The target was a hemerythrin-like domain-containing protein.

Target sequence: MAEFFWTDDLCTGSPLIDEDHRRLIAYVNALFEAMETAGPSDAMREAMSDLVQYTREHFGREEAEMERVRYVASLAHKSEHTNLMRQIVALKEMLESGGKINVPAVEAFLSEWLREHIVRSDSKLAAALERGARAV

Starting nanobody, numbered sequentially along the chain: QVQLVESGGGLVQAGGSLRLSCAASGFTSGRGEEAWYRQAPGKEREWVAAIILLIDEIKYADSVKGRFTISRDNAKNTVYLQMNSLKPEDTAVYYCYVGSLREYWGQGTQVTVSA

Predicted complex (target, then binder):
């Protein structure tokens, strides 16, 4: 059974960002558990829909913070958000139409995407937010 | 650092074949889609073929169906485009594309099909 574990390298040092990421990981793991049951189901569709909803809300909060501090890398960071959202919305729509997904590929994709985004992009944002708070 | 390196382009007579390769390296994030695009002079870049990894589907543009085949070799981390029955209108720069954390593009490889 696949599971996305919290590890120390995911910690950005921002308590608010790290709290959001722990919740996001919980939604991802709920989806992984639902996907590892047999076939498309209401539970899988609900878990996917919940993940899409939470991810949109989480990205909205990050983007608001980027605007507040006039984050210099905001366009590149938002581009990563847009790319994930497009792909998970497409997965949600495939499930809602009764289609099938490639469970091992989805698990690898989400795990690797989230780890890379958090470690590289969100860590830089967290550092910029810390500098902005000190300057105020 | 992510790199996509295309190879296998060149000059070929109409009716001939070429096999393009796209070697991927430096990826630390999952890939949702692998595709080939092409751009003829004075035209916009157009989609040719894709492997949609997240749903296990392969799709082709109508203009290449039955002539082109996209495939991948997981062990070599490489995507191929086998192009058969080539026509002068297939002349273009062919680009490898990967949709993952971001959109990644190769630098392109020229395919020229002479009458």
């Amino acid at each position: 059974m696949a599971e996305f574990f919290w590890t120390d390298d995911l910690c950005t040092g921002s308590p608010l960002i790290d709290e959001d990421h722990r919740r996001l990981i919980a939604y991802v793991n709920a989806l992984f558990e639902a996907m590892e049951t047999a076939g498309p189901s209401d539970a899988m569709r609900e878990a996917m829909s919940d993940l899409v909803q939470y991810t949109r809300e989480h990205f909205g909060r990050e983007e608001a913070e980027m605007e507040r501090v006039r984050y210099v890398a905001s366009l590149a960071h938002k581009s990563e958000h847009t790319n994930l959202m497009r792909q998970i919305v497409a997965l949600k729509e495939m499930l809602e139409s009764g289609g099938k997904i490639n469970v091992p590929a989805v698990e690898a994709f989400l795990s690797e995407w989230l780890r890379e985004h958090i470690v590289r992009s969100d860590s830089k944002l967290a550092a910029a937010l810390e500098r902005g708070a000190r300057a105020v | 650092q992510v790199q996509l390196v295309e190879s296998g382009g060149g000059l070929v007579q109409a009716g001939g074949s070429l096999r393009l390769s796209c070697a991927a390296s430096g990826f630390t994030s999952g890939r949702g889609e692998e595709a080939w695009y092409r751009q003829a002079p004075g035209k916009e870049r157009e989609w040719v073929a894709a492997i949609i990894l997240l749903i296990d589907e392969i799709k082709y543009a109508d203009s290449v169906k039955g002539r082109f085949t996209i495939s991948r070799d997981n062990a070599k981390n490489t995507v191929y485009l086998q192009m058969n029955s080539l026509k002068p209108e297939d002349t273009a720069v062919y680009y490898c594309y990967v949709g993952s954390l971001r959109e990644y593009w190769g630098q392109g490889t020229q395919v020229t099909v002479s009458a």

All structures and outcomes here were computed predictions, and none was tested by experiment.

## Variant 1: R102Y

R102Y was predicted to weaken binding to the target greatly. In the starting design, which served as the first template, R102 of CDR3 lay against target E80 and formed a salt bridge with it. With tyrosine there, the binder could not be placed reliably, so there were no new contacts to read. Losing the positive charge beside E80 was a plausible cause, and R102 stayed.

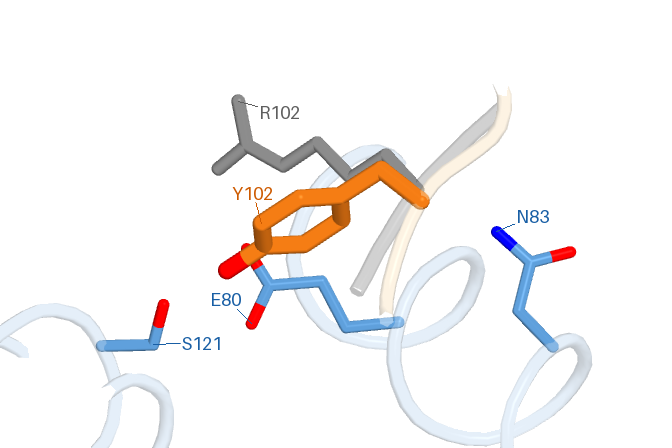
R102Y is laid onto the earlier design's pose, with the old side chain in gray, the new one in orange and target E80, N83 and S121 in blue. In every panel, a dashed line is a polar contact in that particular model; some don't hold up in repeat predictions, and the text doesn't count them.

## Variant 2: G99R

Once G99R was made, the binder was expected to grip the target about as tightly as the template did. G99 of CDR3 had only grazed target Q87. Arginine rested against target N83 and Q87 and hydrogen-bonded to N83, but it also brought a positive charge close to target R86. Binder S29, L53 and S100 lost contacts as well. These gains and costs may have cancelled, and the swap was not kept.

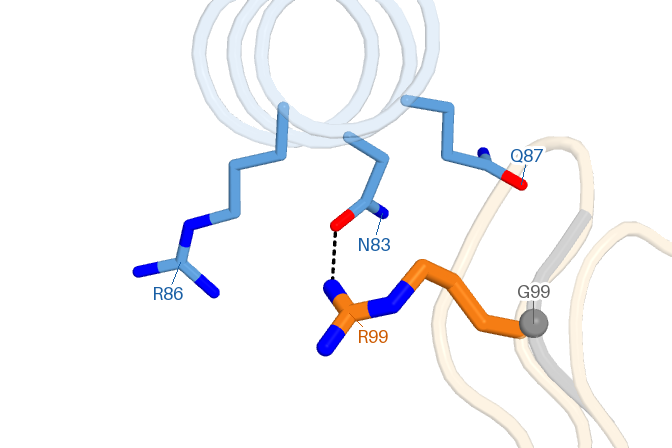
G99R is shown with target N83, R86 and Q87.

## Variant 3: L101V

L101V rendered the binder more potent in predicted binding. Like leucine, valine at this CDR3 position nestled against target E80, W113 and E116 and made a backbone hydrogen bond to N83, though it no longer reached H117. Elsewhere, binder E33 gained a salt bridge with target R86, while binder T28, G30 and S100 lost hydrogen bonds. The shorter, beta-branched side chain may have seated the loop better, but the contacts alone did not explain the gain. This variant became the template.

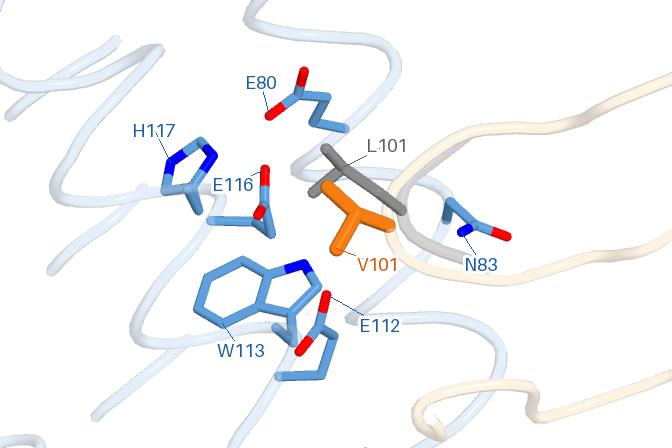
L101V is shown among target E80, N83, W113, E116 and H117.

## Variant 4: S100K

Bearing S100K, the binder was modelled as binding far less strongly. S100 of CDR3 had made only glancing contact with target N83, Q87 and F109, and the lysine variant gave no dependable binding geometry. A long, charged side chain may not have fitted where serine did: light contact does not guarantee spare room. The template kept S100.

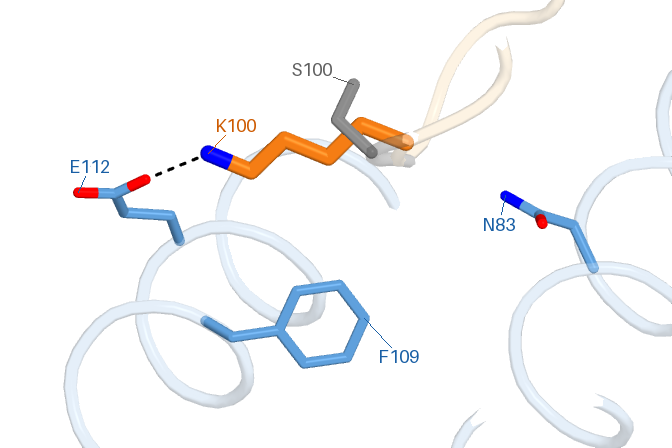
S100K appears beside target N83, F109 and E112.

## Variant 5: E33W and V101L

For predicted binding, E33W with V101L was highly detrimental. E33 of CDR1 had formed the salt bridge with target R86, and binder V101 had sat against target E80, W113 and E116. No trustworthy complex emerged after the swaps. Because the starting design had held a defined interface with L101, suspicion fell mainly on E33W, which replaced a negative charge with a bulky ring. Neither swap was carried forward.

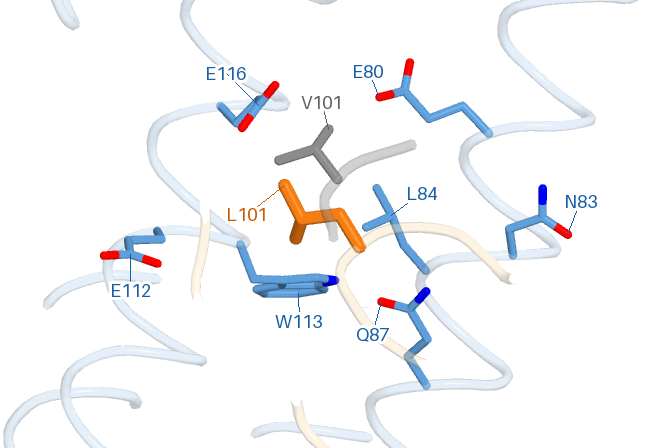
The V101L swap is shown with target E80, N83, W113 and E116.

## Variant 6: G32A and G99Q

For G32A with G99Q, the computed binding verdict was strongly favorable. Both glycines had scarcely met the target. In CDR1, the new methyl group of A32 rested on target Q87 and F109. In CDR3, Q99 lay along target N83 and hydrogen-bonded to R86 and Q87. Binder G30 also regained its backbone hydrogen bond to target E112.

A neutral amide could plausibly engage this polar patch without the repulsion that arginine had faced, and replacing glycines may have steadied the loops. The contributions of the two swaps could not be separated, and both entered the template.

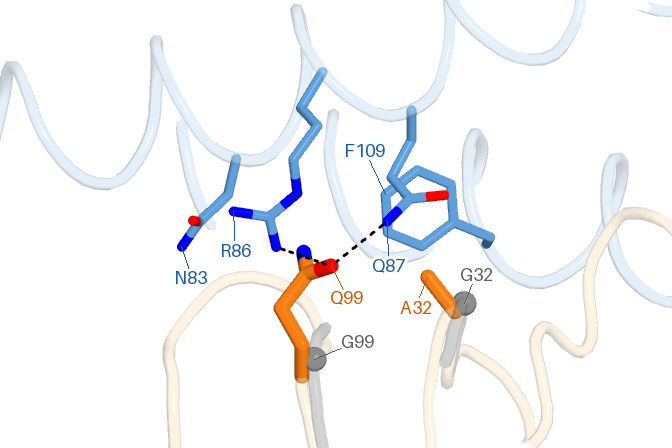
G32A and G99Q are shown with target N83, R86, Q87 and F109.

## Variant 7: Q99G and E103D

Together, Q99G and E103D weakened predicted binding. Glycine gave up the contacts of Q99 with target N83, R86 and Q87. Further along CDR3, E103 had only brushed target N83 and R86, whereas aspartate made a hydrogen bond to the former and a salt bridge with the latter. Those new bonds apparently did not make up for the glutamine, although neither swap was tested alone. The template was unchanged.

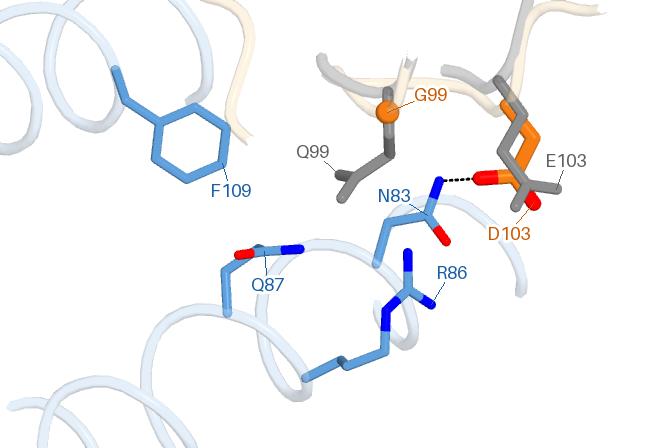
Q99G and E103D appear with target N83, R86, Q87 and F109.

## Variant 8: V101L

With V101L made on its own, the binder was predicted to hold the target more loosely than the template did. Leucine reached target H117 but left E116, and its backbone hydrogen bond moved from target N83 to W113. Binder R102 lost a salt bridge it had been making with target E116, while binder T28, S29 and Y97 gained contacts. The result agreed with variant 3 and suggested that a compact fit mattered more here than reach. V101 stayed.

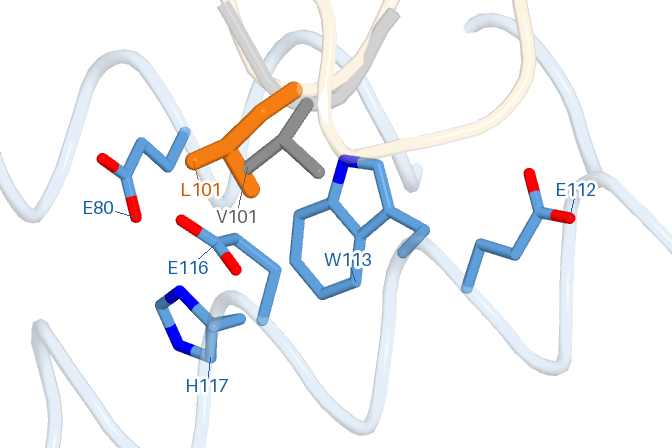
V101L is shown among target E80, W113, E116 and H117.

## Variant 9: I52N

I52N made the nanobody a more potent binder in the prediction. I52 of CDR2 had made no lasting contact with the target, whereas asparagine hydrogen-bonded to target Q87. Binder I55 also gained contact with target L91, and binder Y97 a hydrogen bond to target R86. An amide probably suited the neighboring glutamine better than a hydrocarbon of similar size, since it can both donate and accept hydrogen bonds. N52 joined the template.

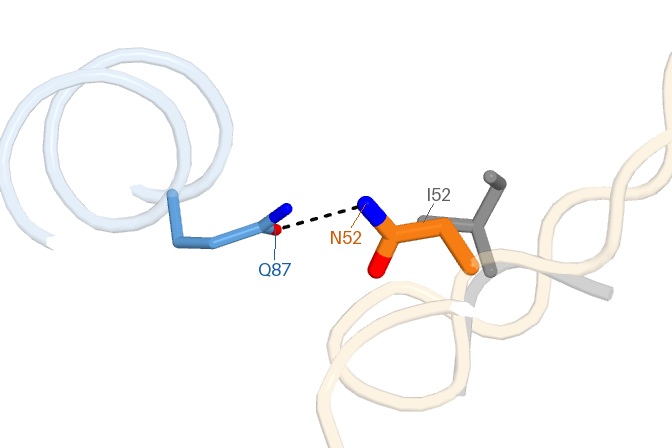
I52N is shown beside target Q87.

## Variant 10: G30R and L53G

Carrying G30R and L53G, the binder was expected to bind less strongly. G30 of CDR1 had skimmed the target, while arginine stretched across target A105, A108 and F109 and made a backbone hydrogen bond to E112. In CDR2, position 53 kept its backbone hydrogen bond to target N102. Among other shifts, binder T28 lost its bond to target E112, and binder R102 came near the like charge of target R120. That repulsion or a more flexible CDR2 might have outweighed the added contact, but neither swap could be singled out. Both were dropped.

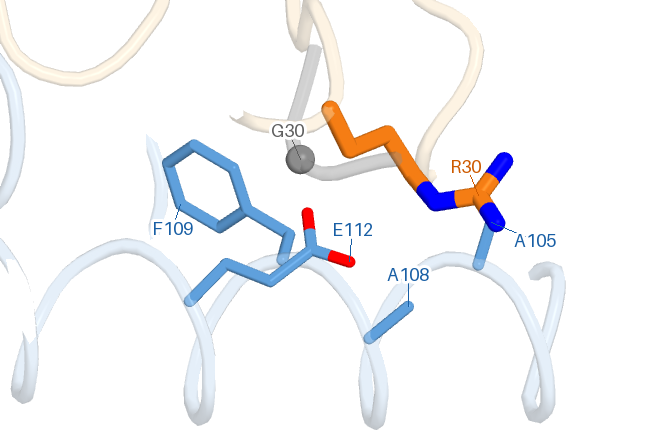
The G30R swap is shown with target A105, A108, F109 and E112.

## Variant 11: Q99G and V101L

For modelled binding, Q99G with V101L was severely detrimental. Glycine lost the contact with target N83 and the hydrogen bond to Q87. Leucine again reached target H117 and moved its backbone bond from N83 to W113, and binder T28 and I55 lost contacts. The drop was larger than for V101L alone in variant 8, which pointed to a contribution from Q99, although the templates differed at position 52. Neither swap was kept.

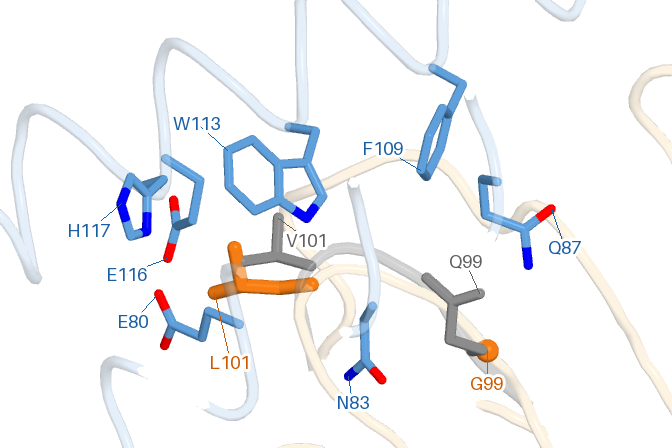
Q99G and V101L appear with target E80, N83, Q87, W113 and H117.

## Variant 12: L54Y

On L54Y, the predicted binding verdict was very unfavorable. L54 of CDR2 had tucked into a largely hydrophobic patch formed by target Q87, L91, A105, V106 and F109, with its main chain hydrogen-bonded to that of target N102. The tyrosine variant found no convincing position on the target. Its larger, rigid ring and polar hydroxyl probably fitted the patch poorly, and L54 remained.

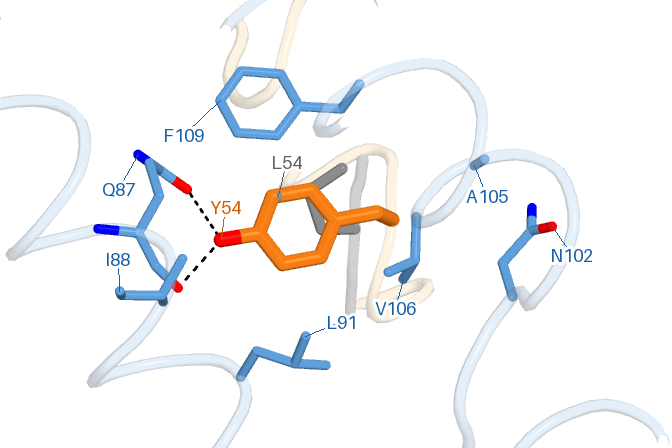
L54Y is shown among target Q87, L91, N102, A105, V106 and F109.

## Variant 13: I55R

I55R was computed to weaken binding. I55 of CDR2 had leaned on target L91 and M94. Arginine stayed against M94 and hydrogen-bonded to its backbone and to target S97, but it left L91 and the whole binder shifted. Although binder L54 and V101 picked up contacts, A32 and N52 lost theirs with target Q87, and binder E33 lost its salt bridge with target R86. The local bonds seemed to come at the expense of the wider interface, and the template kept I55.

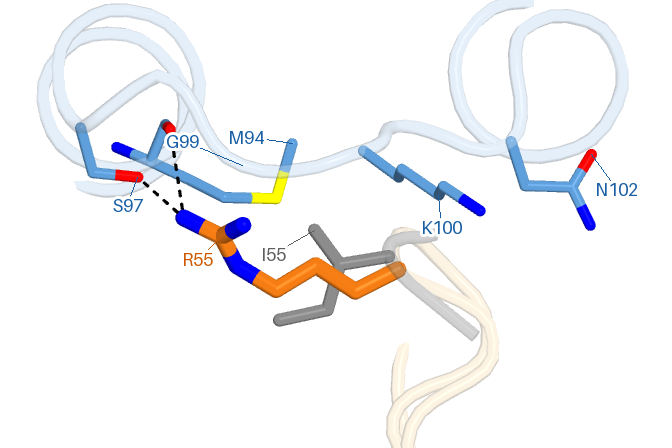
I55R is shown near target M94, S97 and N102, with the old binder laid onto the new pose.

## Variant 14: N52G

After N52G, the binder was predicted to grip the target far more loosely than the template did. Glycine lost the hydrogen bond to target Q87 and made no stable contact in its place. Binder L54 also came away from Q87, and binder D56 lost its hydrogen bond to target N102, though binder I55 gained contact with target A90. Together with variant 9, this suggested that asparagine both bonded to the target and helped position CDR2. N52 was retained.

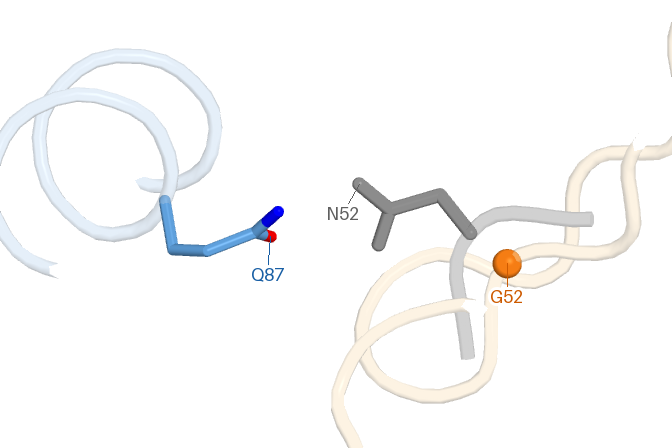
N52G appears beside target Q87.

## Variant 15: A32I and Q99W

A32I with Q99W left the binder much less potent in modelled binding. Isoleucine kept alanine's contact with target F109 but not with Q87. Tryptophan spread over target N83, Q87, F109 and W113, yet lacked glutamine's hydrogen bond to Q87. Binder T28, D56 and Y97 lost hydrogen bonds too, and binder R102 approached target R120. The combined bulk may have disturbed the polar network, but the share of each swap was unknown. Neither was adopted.

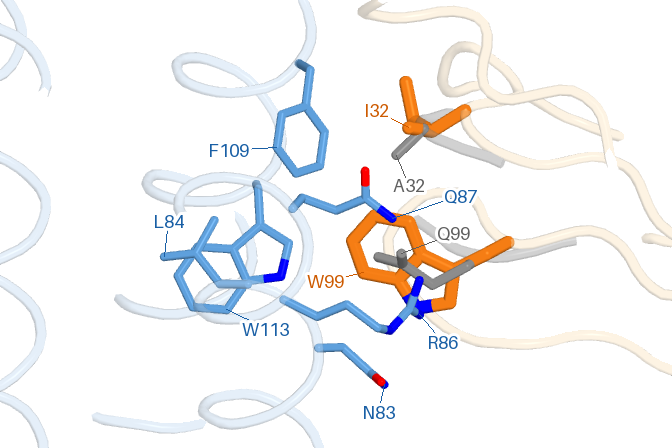
A32I and Q99W are shown with target N83, R86, Q87, F109 and W113.

## The best design and what the predictions favored

The best design was variant 9, which carried G32A, I52N, G99Q and L101V. It was predicted to bind far better than the starting nanobody, and its interface was modelled with confidence.

Final sequence: QVQLVESGGGLVQAGGSLRLSCAASGFTSGRAEEAWYRQAPGKEREWVAAINLLIDEIKYADSVKGRFTISRDNAKNTVYLQMNSLKPEDTAVYYCYVQSVREYWGQGTQVTVSA

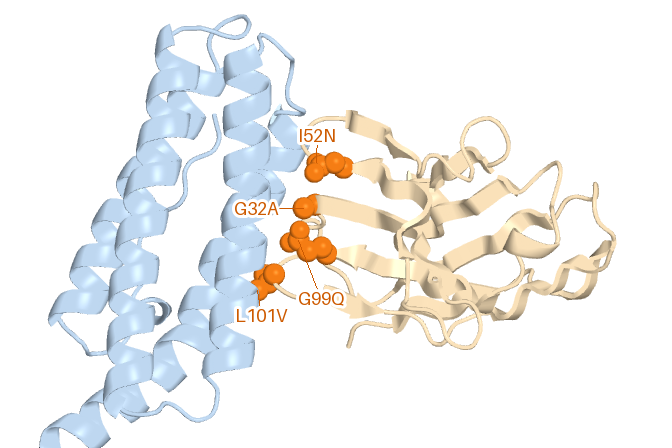
The whole final complex is shown with the target in pale blue, the binder in pale orange and the side chains that differ from the start as orange spheres.

Around target N83 and Q87, the predictions favored neutral hydrogen-bonding side chains with small neighbors. The clearest case was binder N52, which outperformed both isoleucine and glycine. Binder A32 and Q99 were favored as a pair, and S100 was much preferred to lysine.

On either side of that polar patch, they favored aliphatic side chains of modest size: binder L54 against target L91, A105, V106 and F109, binder I55 against target L91 and M94, and valine over leucine at binder position 101, against target W113. The favored pose also kept the CDR2 backbone bonded to target N102 and paired opposite charges, binder E33 with target R86 and binder R102 with target E80.

The predictions argued against tyrosine at binder position 54 or 102, and against long, positive side chains at 55 or 100, while arginine at 99 brought no gain. Tryptophan at 33, isoleucine at 32, tryptophan or glycine at 99, and G30R with L53G also fared poorly, though only ever in paired swaps. Overall, extra contact at one position tended not to improve predicted binding when it cost the hydrogen bonds to target Q87.